# Antibody variants against a putative pterin-4-alpha-carbinolamine dehydratase

The target, a putative pterin-4-alpha-carbinolamine dehydratase: MKLTEQQIENALKELKGWEFGDDAIHTSFEFNNFKEAFSVMTRIAFEAEAQQHHPEWTNVYNELSITLSTHDAGGVTEKDIEMAKTIEDIIDAD

The starting antibody Fv, numbered sequentially along each chain: VH: EVQLVESGGGLVQPGGSLKLSCAASGFKFSAVAINWVRQAPGKGLEWVARIRNIRYNYDTYYADSVKDRFTISRDDSKNTAYLQMNNLKTEDTAVYYCARNDIRELLDVAYWGQGTLVTVSS VL: QTVVTQEPSLTVSPGGTVTLTCGSSTGAVGEGNFANWVQQKPGQAPRGLIGSATIRASGTPARFSGSLLGGKAALTLSGVQPEDEAEYYCLLRHNGVSVFGGGTKLTVL

Backbone model:
Amino acid sequence: MKLTEQQIENALKELKGWEFGDDAIHTSFEFNNFKEAFSVMTRIAFEAEAQQHHPEWTNVYNELSITLSTHDAGGVTEKDIEMAKTIEDIIDAD
Amino acid sequence: EVQLVESGGGLVQPGGSLKLSCAASGFKFSAVAINWVRQAPGKGLEWVARIRNIRYNYDTYYADSVKDRFTISRDDSKNTAYLQMNNLKTEDTAVYYCARNDIRELLDVAYWGQGTLVTVSS
Amino acid sequence: QTVVTQEPSLTVSPGGTVTLTCGSSTGAVGEGNFANWVQQKPGQAPRGLIGSATIRASGTPARFSGSLLGGKAALTLSGVQPEDEAEYYCLLRHNGVSVFGGGTKLTVL
């Protein structure tokens, strides 16, 4: 179920560094090197498969840009918020 | 609409201090990094400082030419970044721009304000 | 102290192709330098055109392309228009510190 802009803004209060735009939520990360970036992407990929919800992302060397949306809903849903929280948990676990 | 508005420029004597503000609207300020870039009259662009968002504990970086004299900061509750400039020199005379990154295109200085003029003169 | 070097000026005919380059005194420019290209027209604030060497910003015309070429960042304009007359700056980053090049004044004649 597509979230309202207010619901998204409320959810993003707990998601530092994520912004809403173009019916999606976005963030980026800078890692120490490519190996760390790829390692984190691998962990994200396994969680994305487990949740059956996959990000749109771009990796350039040690930088990773991530976009989350729910195509079937035409915007942001609770699945996007859950995936964003999962990504942040992966980052915080080092 | 992404907007960045610099203010606080003016005339100051060498050795003086000045604090610039960069007021942001139209986007989630807490999600972006902010850069200060200056341009002396008739000259090219010079990167001055960067402050990262809270994910990186607001880490800061400075050009060697301003290190230990300038301090970049931000207040996310006010959607504003600042540049505290101390011990100003005549070579600090410039238009000062603030700029934000673009997360999706991995562009460090995507959107710019119109600038505020700082003149350091006796 | 890093110096970022660009051609001081270049001239191109309307419809022509030109390549601007960006080199670093510390070595070859690579993915780890995150080259940005910035356009500034007279009397205007700058704007970002290209991020991370190759990625066009929203609103950057398709005739602009960025690449890494021969140890330098490169900005290629194909089918140059009169409104492309501007100064173009390269910005390189390393370990969080960024340095602008001296800028290339592009003249369209």

All structures and outcomes here are computed predictions, unverified by measurement.

## The central strands and their flanking loops

Q: What would you expect from applying heavy I103N and light S52W to the starting antibody?

A: Expect weaker binding, so the start remains the parent sequence, the best design so far. Heavy I103 lies against target E19, H26, T27 and S28, and light S52 against target V60. The variant cannot be placed reliably, so lost hydrophobic contact and crowding by tryptophan are only possible explanations.

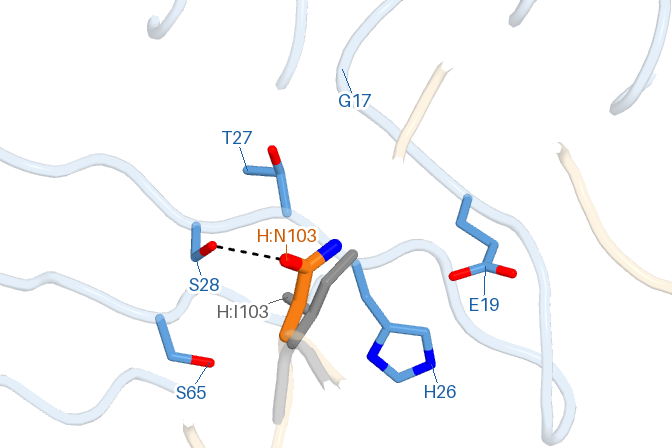
Heavy I103N near target E19, H26, T27 and S28, with the old side chain gray, the new one orange and target residues blue. Only one of the repeated predictions is pictured each time, with dashes for its possible hydrogen bonds; a bond that most other predictions lack is treated as absent in the text.

Q: Would heavy A33Y, heavy R52K and light I55H together weaken or strengthen binding?

A: The prediction is much stronger binding, and this becomes the parent sequence. Heavy Y33 gains a hydrogen bond to target E30, heavy K52 preserves the salt bridge there, and light H55 gives up faint contact with target V60 and T58. Light F34 also settles against target V60 and Y61. No swap can be credited alone.

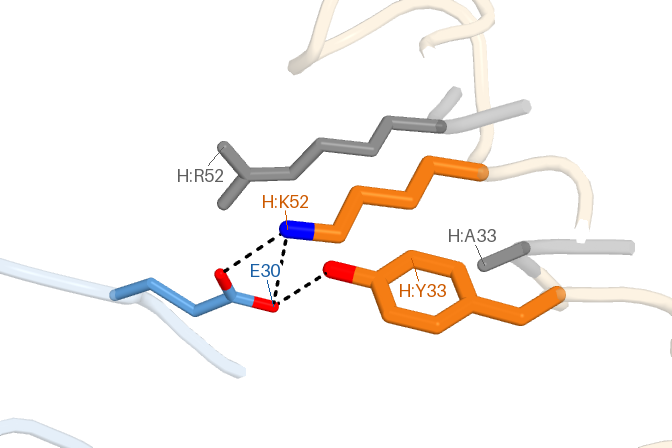
Heavy R52K and A33Y beside target E30.

Q: Is the light F34Y variant a stronger binder than the parent sequence?

A: No, it is predicted to be far weaker. Phenylalanine rests against target V60, Y61 and E63. Tyrosine adds a hydrogen bond to target N62 but loses Y61, suggesting that a polar contact cannot replace the ring's full fit.

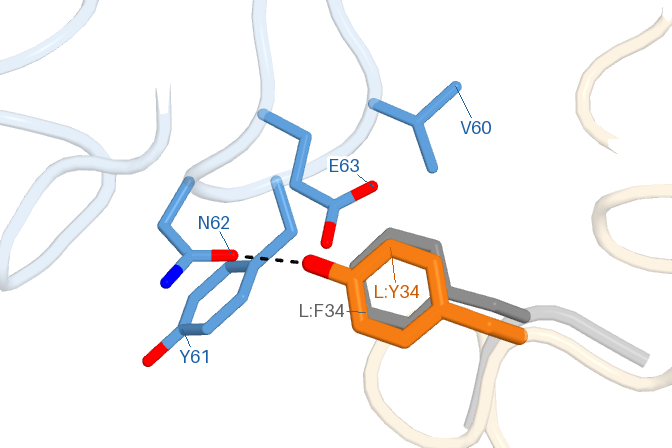
Light F34Y with target V60, Y61, N62 and E63.

Q: Should heavy K28T be considered a gain-of-binding variant?

A: Yes, it gains predicted binding and is carried forward. Threonine gives up lysine's hydrogen bonds to the backbone of target L12 and W18 but stays against E19. Heavy A31 now meets target W18, and heavy I103 regains target E19, so the shorter side chain may let its neighbors sit closer.

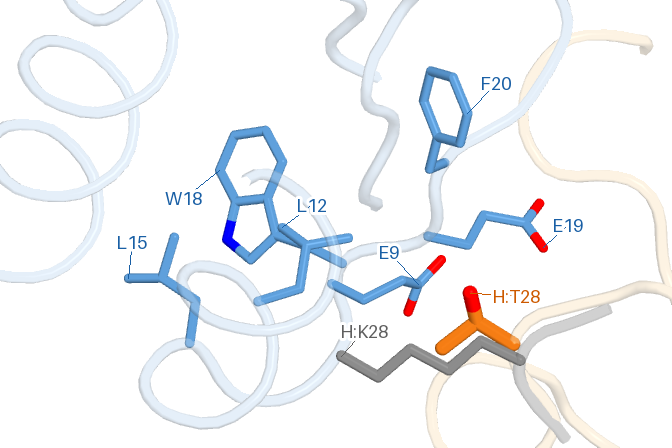
Heavy K28T with target L12, W18 and E19.

## Around the target's glutamates

Q: What would you expect from combining heavy V32R, Y33H and R55L?

A: Expect far weaker binding. In the parent sequence, heavy V32 grazes target E19, heavy Y33 hydrogen-bonds to target E30, and heavy R55 pairs with target E88. Leucine cannot form that salt bridge, but with no dependable structure for the variant, the cause stays open.

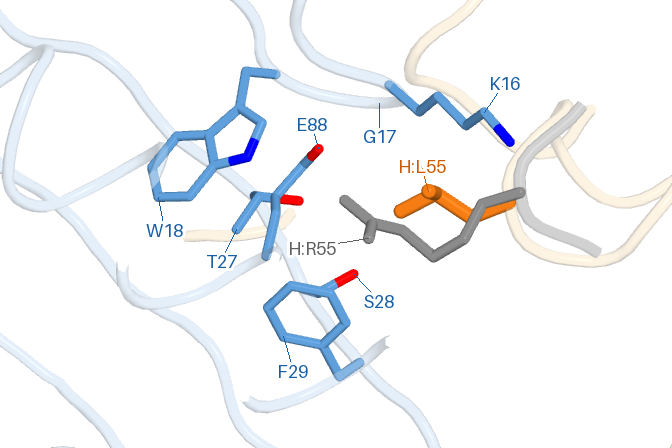
Heavy R55L with target K16, T27, F29 and E88.

Q: Would heavy Y33T bind more weakly than the parent sequence, or more strongly?

A: Far more weakly, the model predicts. The hydrogen bond to target E30 disappears, as do heavy I103's contact with target E19 and light S52's with target V60. Threonine has a hydroxyl too, but is probably too short to deliver it.

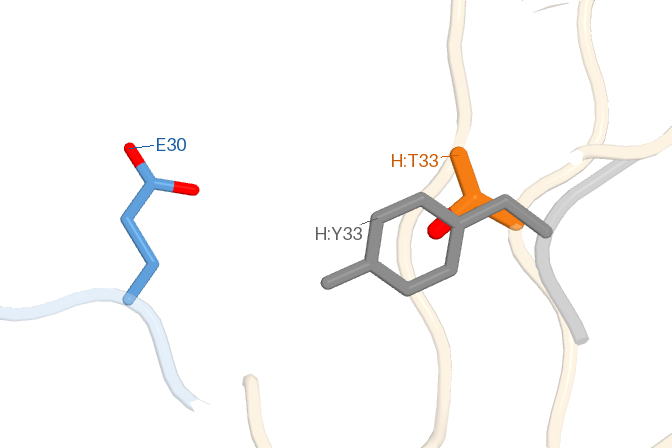
Heavy Y33T beside target E30.

Q: Does light F34H make a stronger binder?

A: No, predicted binding is weaker. Histidine hydrogen-bonds to target N62 and E63 but leaves V60 and Y61, while heavy Y33 loses its bond to target E30. Again, nonpolar contact seems worth more here than added hydrogen bonds.

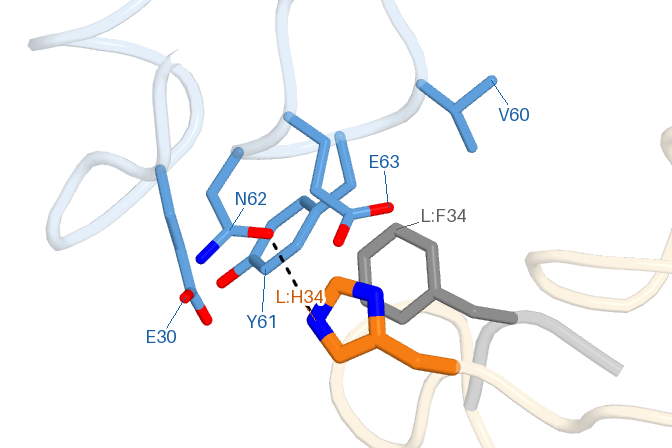
Light F34H with target V60, Y61, N62 and E63.

Q: Should light R93N count as a gain of binding?

A: No, a large loss is predicted. Arginine forms a salt bridge with target E63, whereas the shorter, neutral asparagine makes no lasting contact. Heavy-chain contacts with target W18 and E19 also lapse, so the charge pair may steady the wider interface.

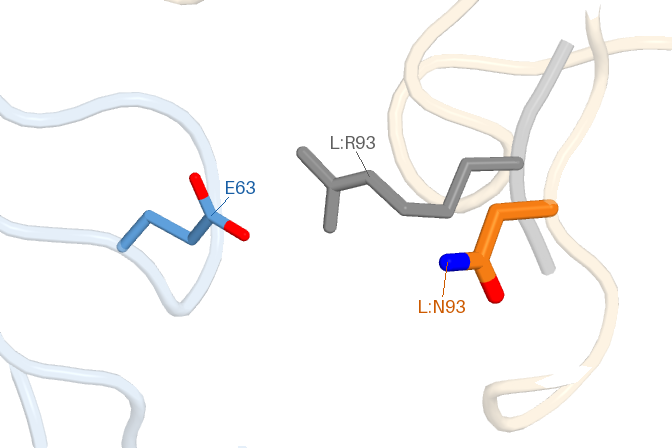
Light R93N beside target E63.

Q: What would you expect if heavy Y33W were applied?

A: Expect much weaker binding. Tryptophan only brushes target E30, and tyrosine's hydrogen bond is gone, although light R93 gains a salt bridge to that glutamate. Together with the threonine variant, this suggests the position needs both tyrosine's reach and its hydroxyl.

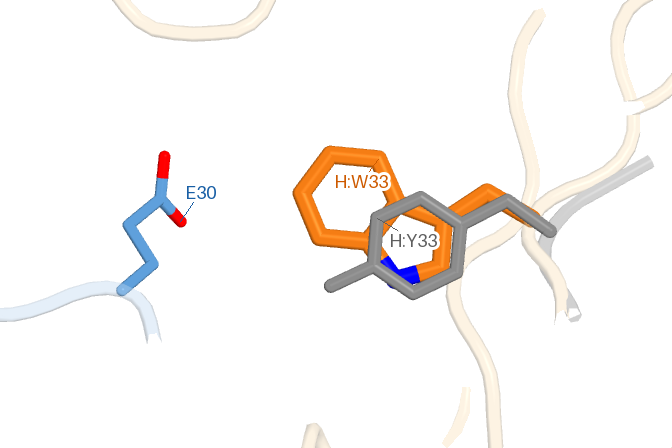
Heavy Y33W beside target E30.

Q: Would heavy R55H with heavy R100N bind more weakly or more strongly?

A: Much more weakly, by prediction. Heavy H55 still hydrogen-bonds to target T27, but the salt bridge to target E88 becomes a hydrogen bond. Heavy N100 loses the bridge to target E19 outright. Removing positive charge from this acidic surface is a plausible cause, though neither swap is isolated.

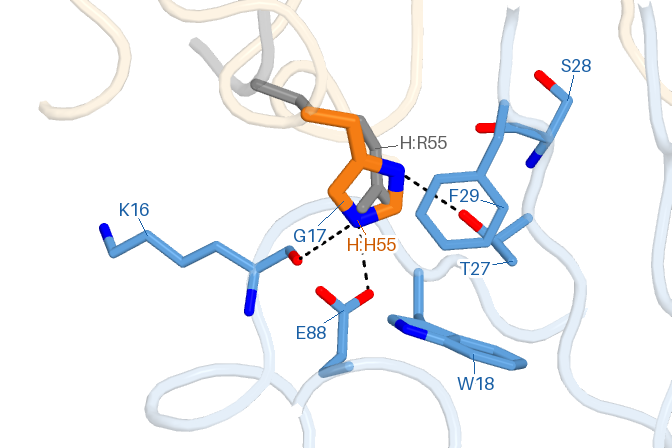
Heavy R55H with target K16, T27, F29 and E88.

## The V60 and Y61 patch and the heavy-chain loops

Q: Is the variant with heavy L107V and light H55N a stronger binder?

A: Yes, it is predicted to be stronger, and it becomes the parent sequence. Heavy position 107 has no stable target contact before or after, and light N55 only begins to skim target T58 and V60. The benefit may be indirect: heavy L106 regains target V60, heavy R104 adds a backbone hydrogen bond to target S65, and heavy Y33 leans against target E30.

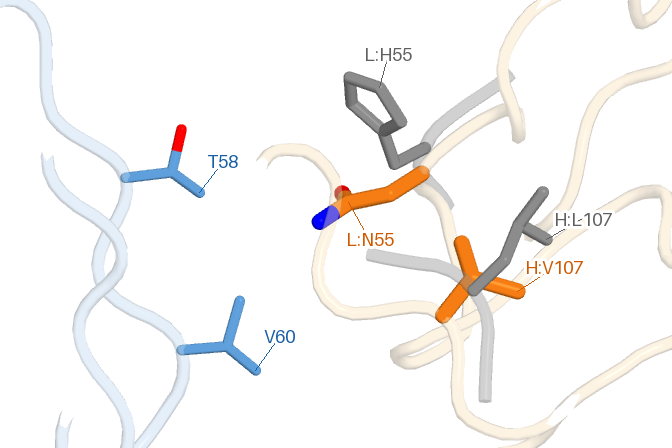
Light H55N and heavy L107V with target T58 and V60.

Q: Should heavy K52E, heavy Y56N and light F34Y together be considered a gain of binding?

A: No, computed binding falls sharply. Heavy E52 puts a negative charge beside target E30 in place of a salt bridge, and heavy N56 and Y33 no longer hydrogen-bond to that residue. Light Y34 trades target V60 and Y61 for a bond to N62. Repulsion probably contributes, but light F34Y is already costly alone.

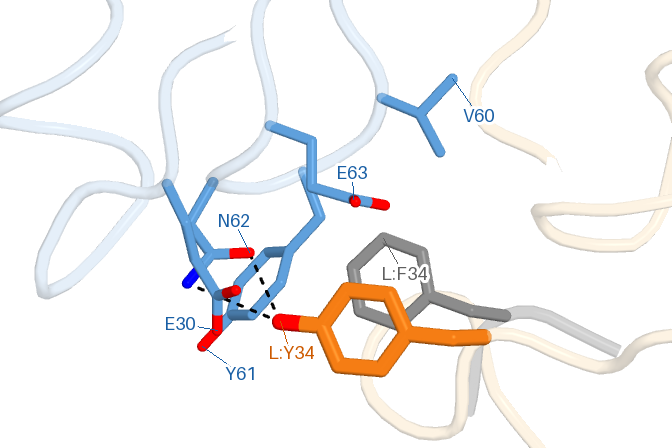
Light F34Y with target V60, Y61, N62 and E63.

Q: What would you expect from heavy A31R?

A: Expect a large drop in binding. Alanine fits against target G17, W18 and E19. Arginine adds a hydrogen bond to the backbone of target W18 but leaves E19, and heavy R100 loses its salt bridge there. The bulk may displace neighboring contacts.

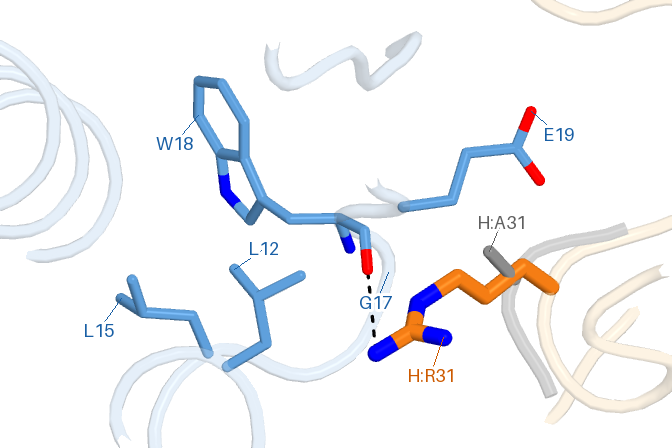
Heavy A31R with target G17, W18 and E19.

Q: Would heavy R55Y plus heavy R104Q weaken or strengthen binding?

A: They are predicted to weaken it greatly. Heavy Y55 hydrogen-bonds to target G17, W18 and E88, but loses the E88 salt bridge and the bonds to K16 and T27. Heavy Q104 retains contact with target H26 and S65, while heavy Y33 lets go of target E30. Lost charge at either swapped position could contribute.

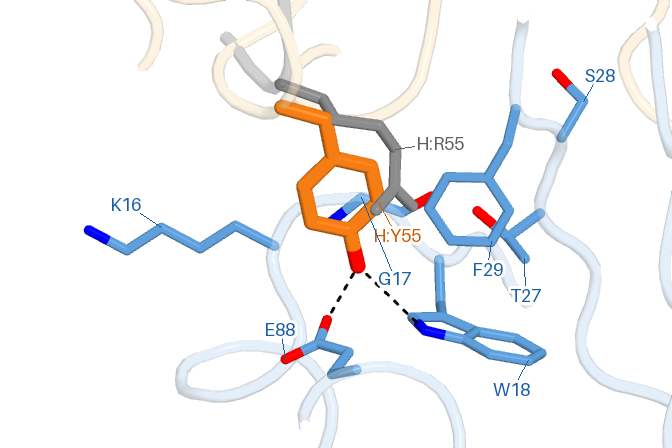
Heavy R55Y with target G17, W18, T27 and E88.

Q: Is heavy R104Y a stronger binder than the parent sequence?

A: No, it is modelled as weaker. Tyrosine keeps target H26 and S65 and adds T67 and a hydrogen bond to E56, while heavy L106 loses target E63. These contacts do not clearly explain the decline, though arginine's charge may matter.

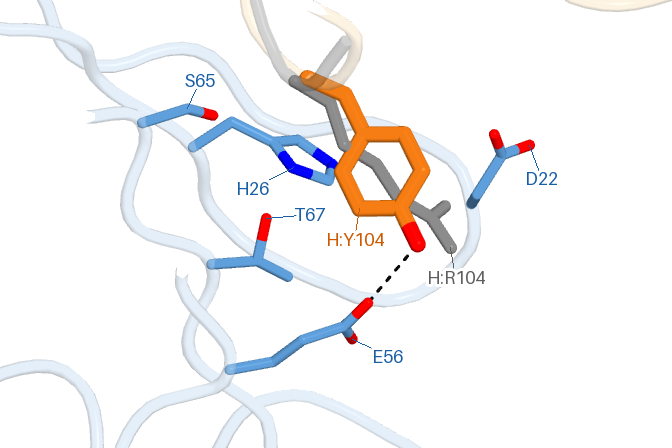
Heavy R104Y with target H26, E56, S65 and T67.

Q: Should heavy A31T with light F34Y count as a gain-of-binding variant?

A: No, predicted binding is far weaker. Heavy T31 loses target E19, and heavy R100's salt bridge breaks, as it does with heavy A31R. Light Y34 bonds to target N62 but slips off V60. Both swaps may disturb close fits, and their shares cannot be separated.

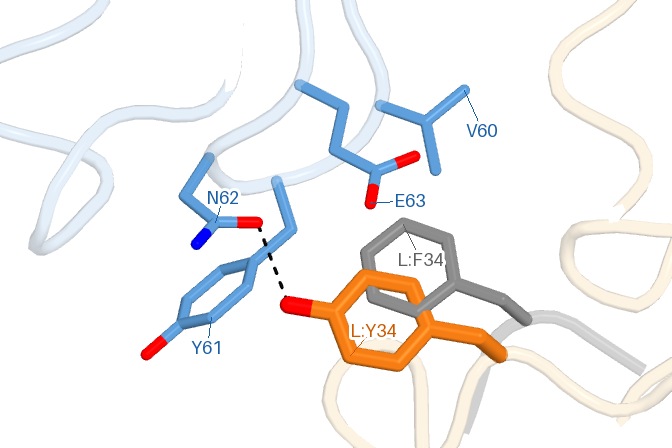
Light F34Y with target V60, Y61, N62 and E63.

Q: What would you expect if light G32L were applied?

A: Expect weaker binding. Glycine scarcely reaches target Y61, whereas leucine rests against it, so the contacts do not explain the loss. The loop may need glycine's backbone freedom.

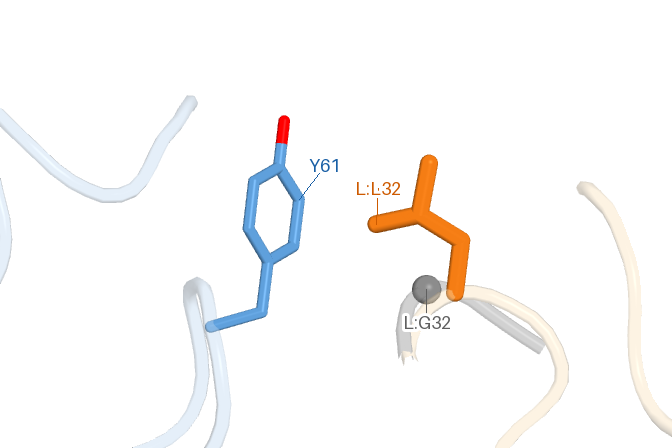
Light G32L beside target Y61.

## The whole interface

The best design carries heavy K28T, A33Y, R52K and L107V, plus light I55N by way of histidine. It is predicted to bind far more strongly than the start.

Its sequence: VH: EVQLVESGGGLVQPGGSLKLSCAASGFTFSAVYINWVRQAPGKGLEWVARIKNIRYNYDTYYADSVKDRFTISRDDSKNTAYLQMNNLKTEDTAVYYCARNDIRELVDVAYWGQGTLVTVSS VL: QTVVTQEPSLTVSPGGTVTLTCGSSTGAVGEGNFANWVQQKPGQAPRGLIGSATNRASGTPARFSGSLLGGKAALTLSGVQPEDEAEYYCLLRHNGVSVFGGGTKLTVL

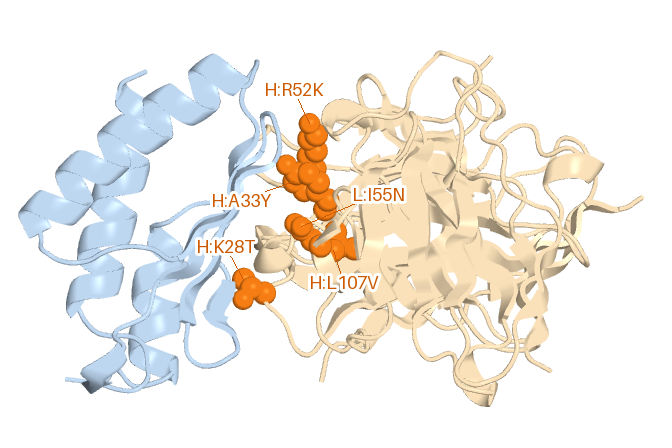
The whole final complex, with the target pale blue, the binder pale orange and side chains that differ from the start as orange spheres.

The predictions favor positive side chains facing the target's glutamates: heavy K52 at target E30, heavy R55 at target E88, heavy R100 at target E19 and light R93 at target E63. Only light R93 is tested alone. Target E30 also favors tyrosine at heavy 33, with heavy Y56 bonding to the glutamate's backbone.

Among these charges, the favored contacts are nonpolar: heavy I103 across target H26 to S28, heavy L106 against target V60, and phenylalanine at light 34 covering target V60 and Y61 together. Small residues do best at heavy 28 (threonine), heavy 31 (alanine) and light 32 (glycine).

The predictions argue against an acid facing target E30, removal of the interface arginines, a more polar ring at light 34 and extra bulk at heavy 31. On this surface, a new hydrogen bond seldom appears to repay a lost salt bridge or a disturbed nonpolar fit.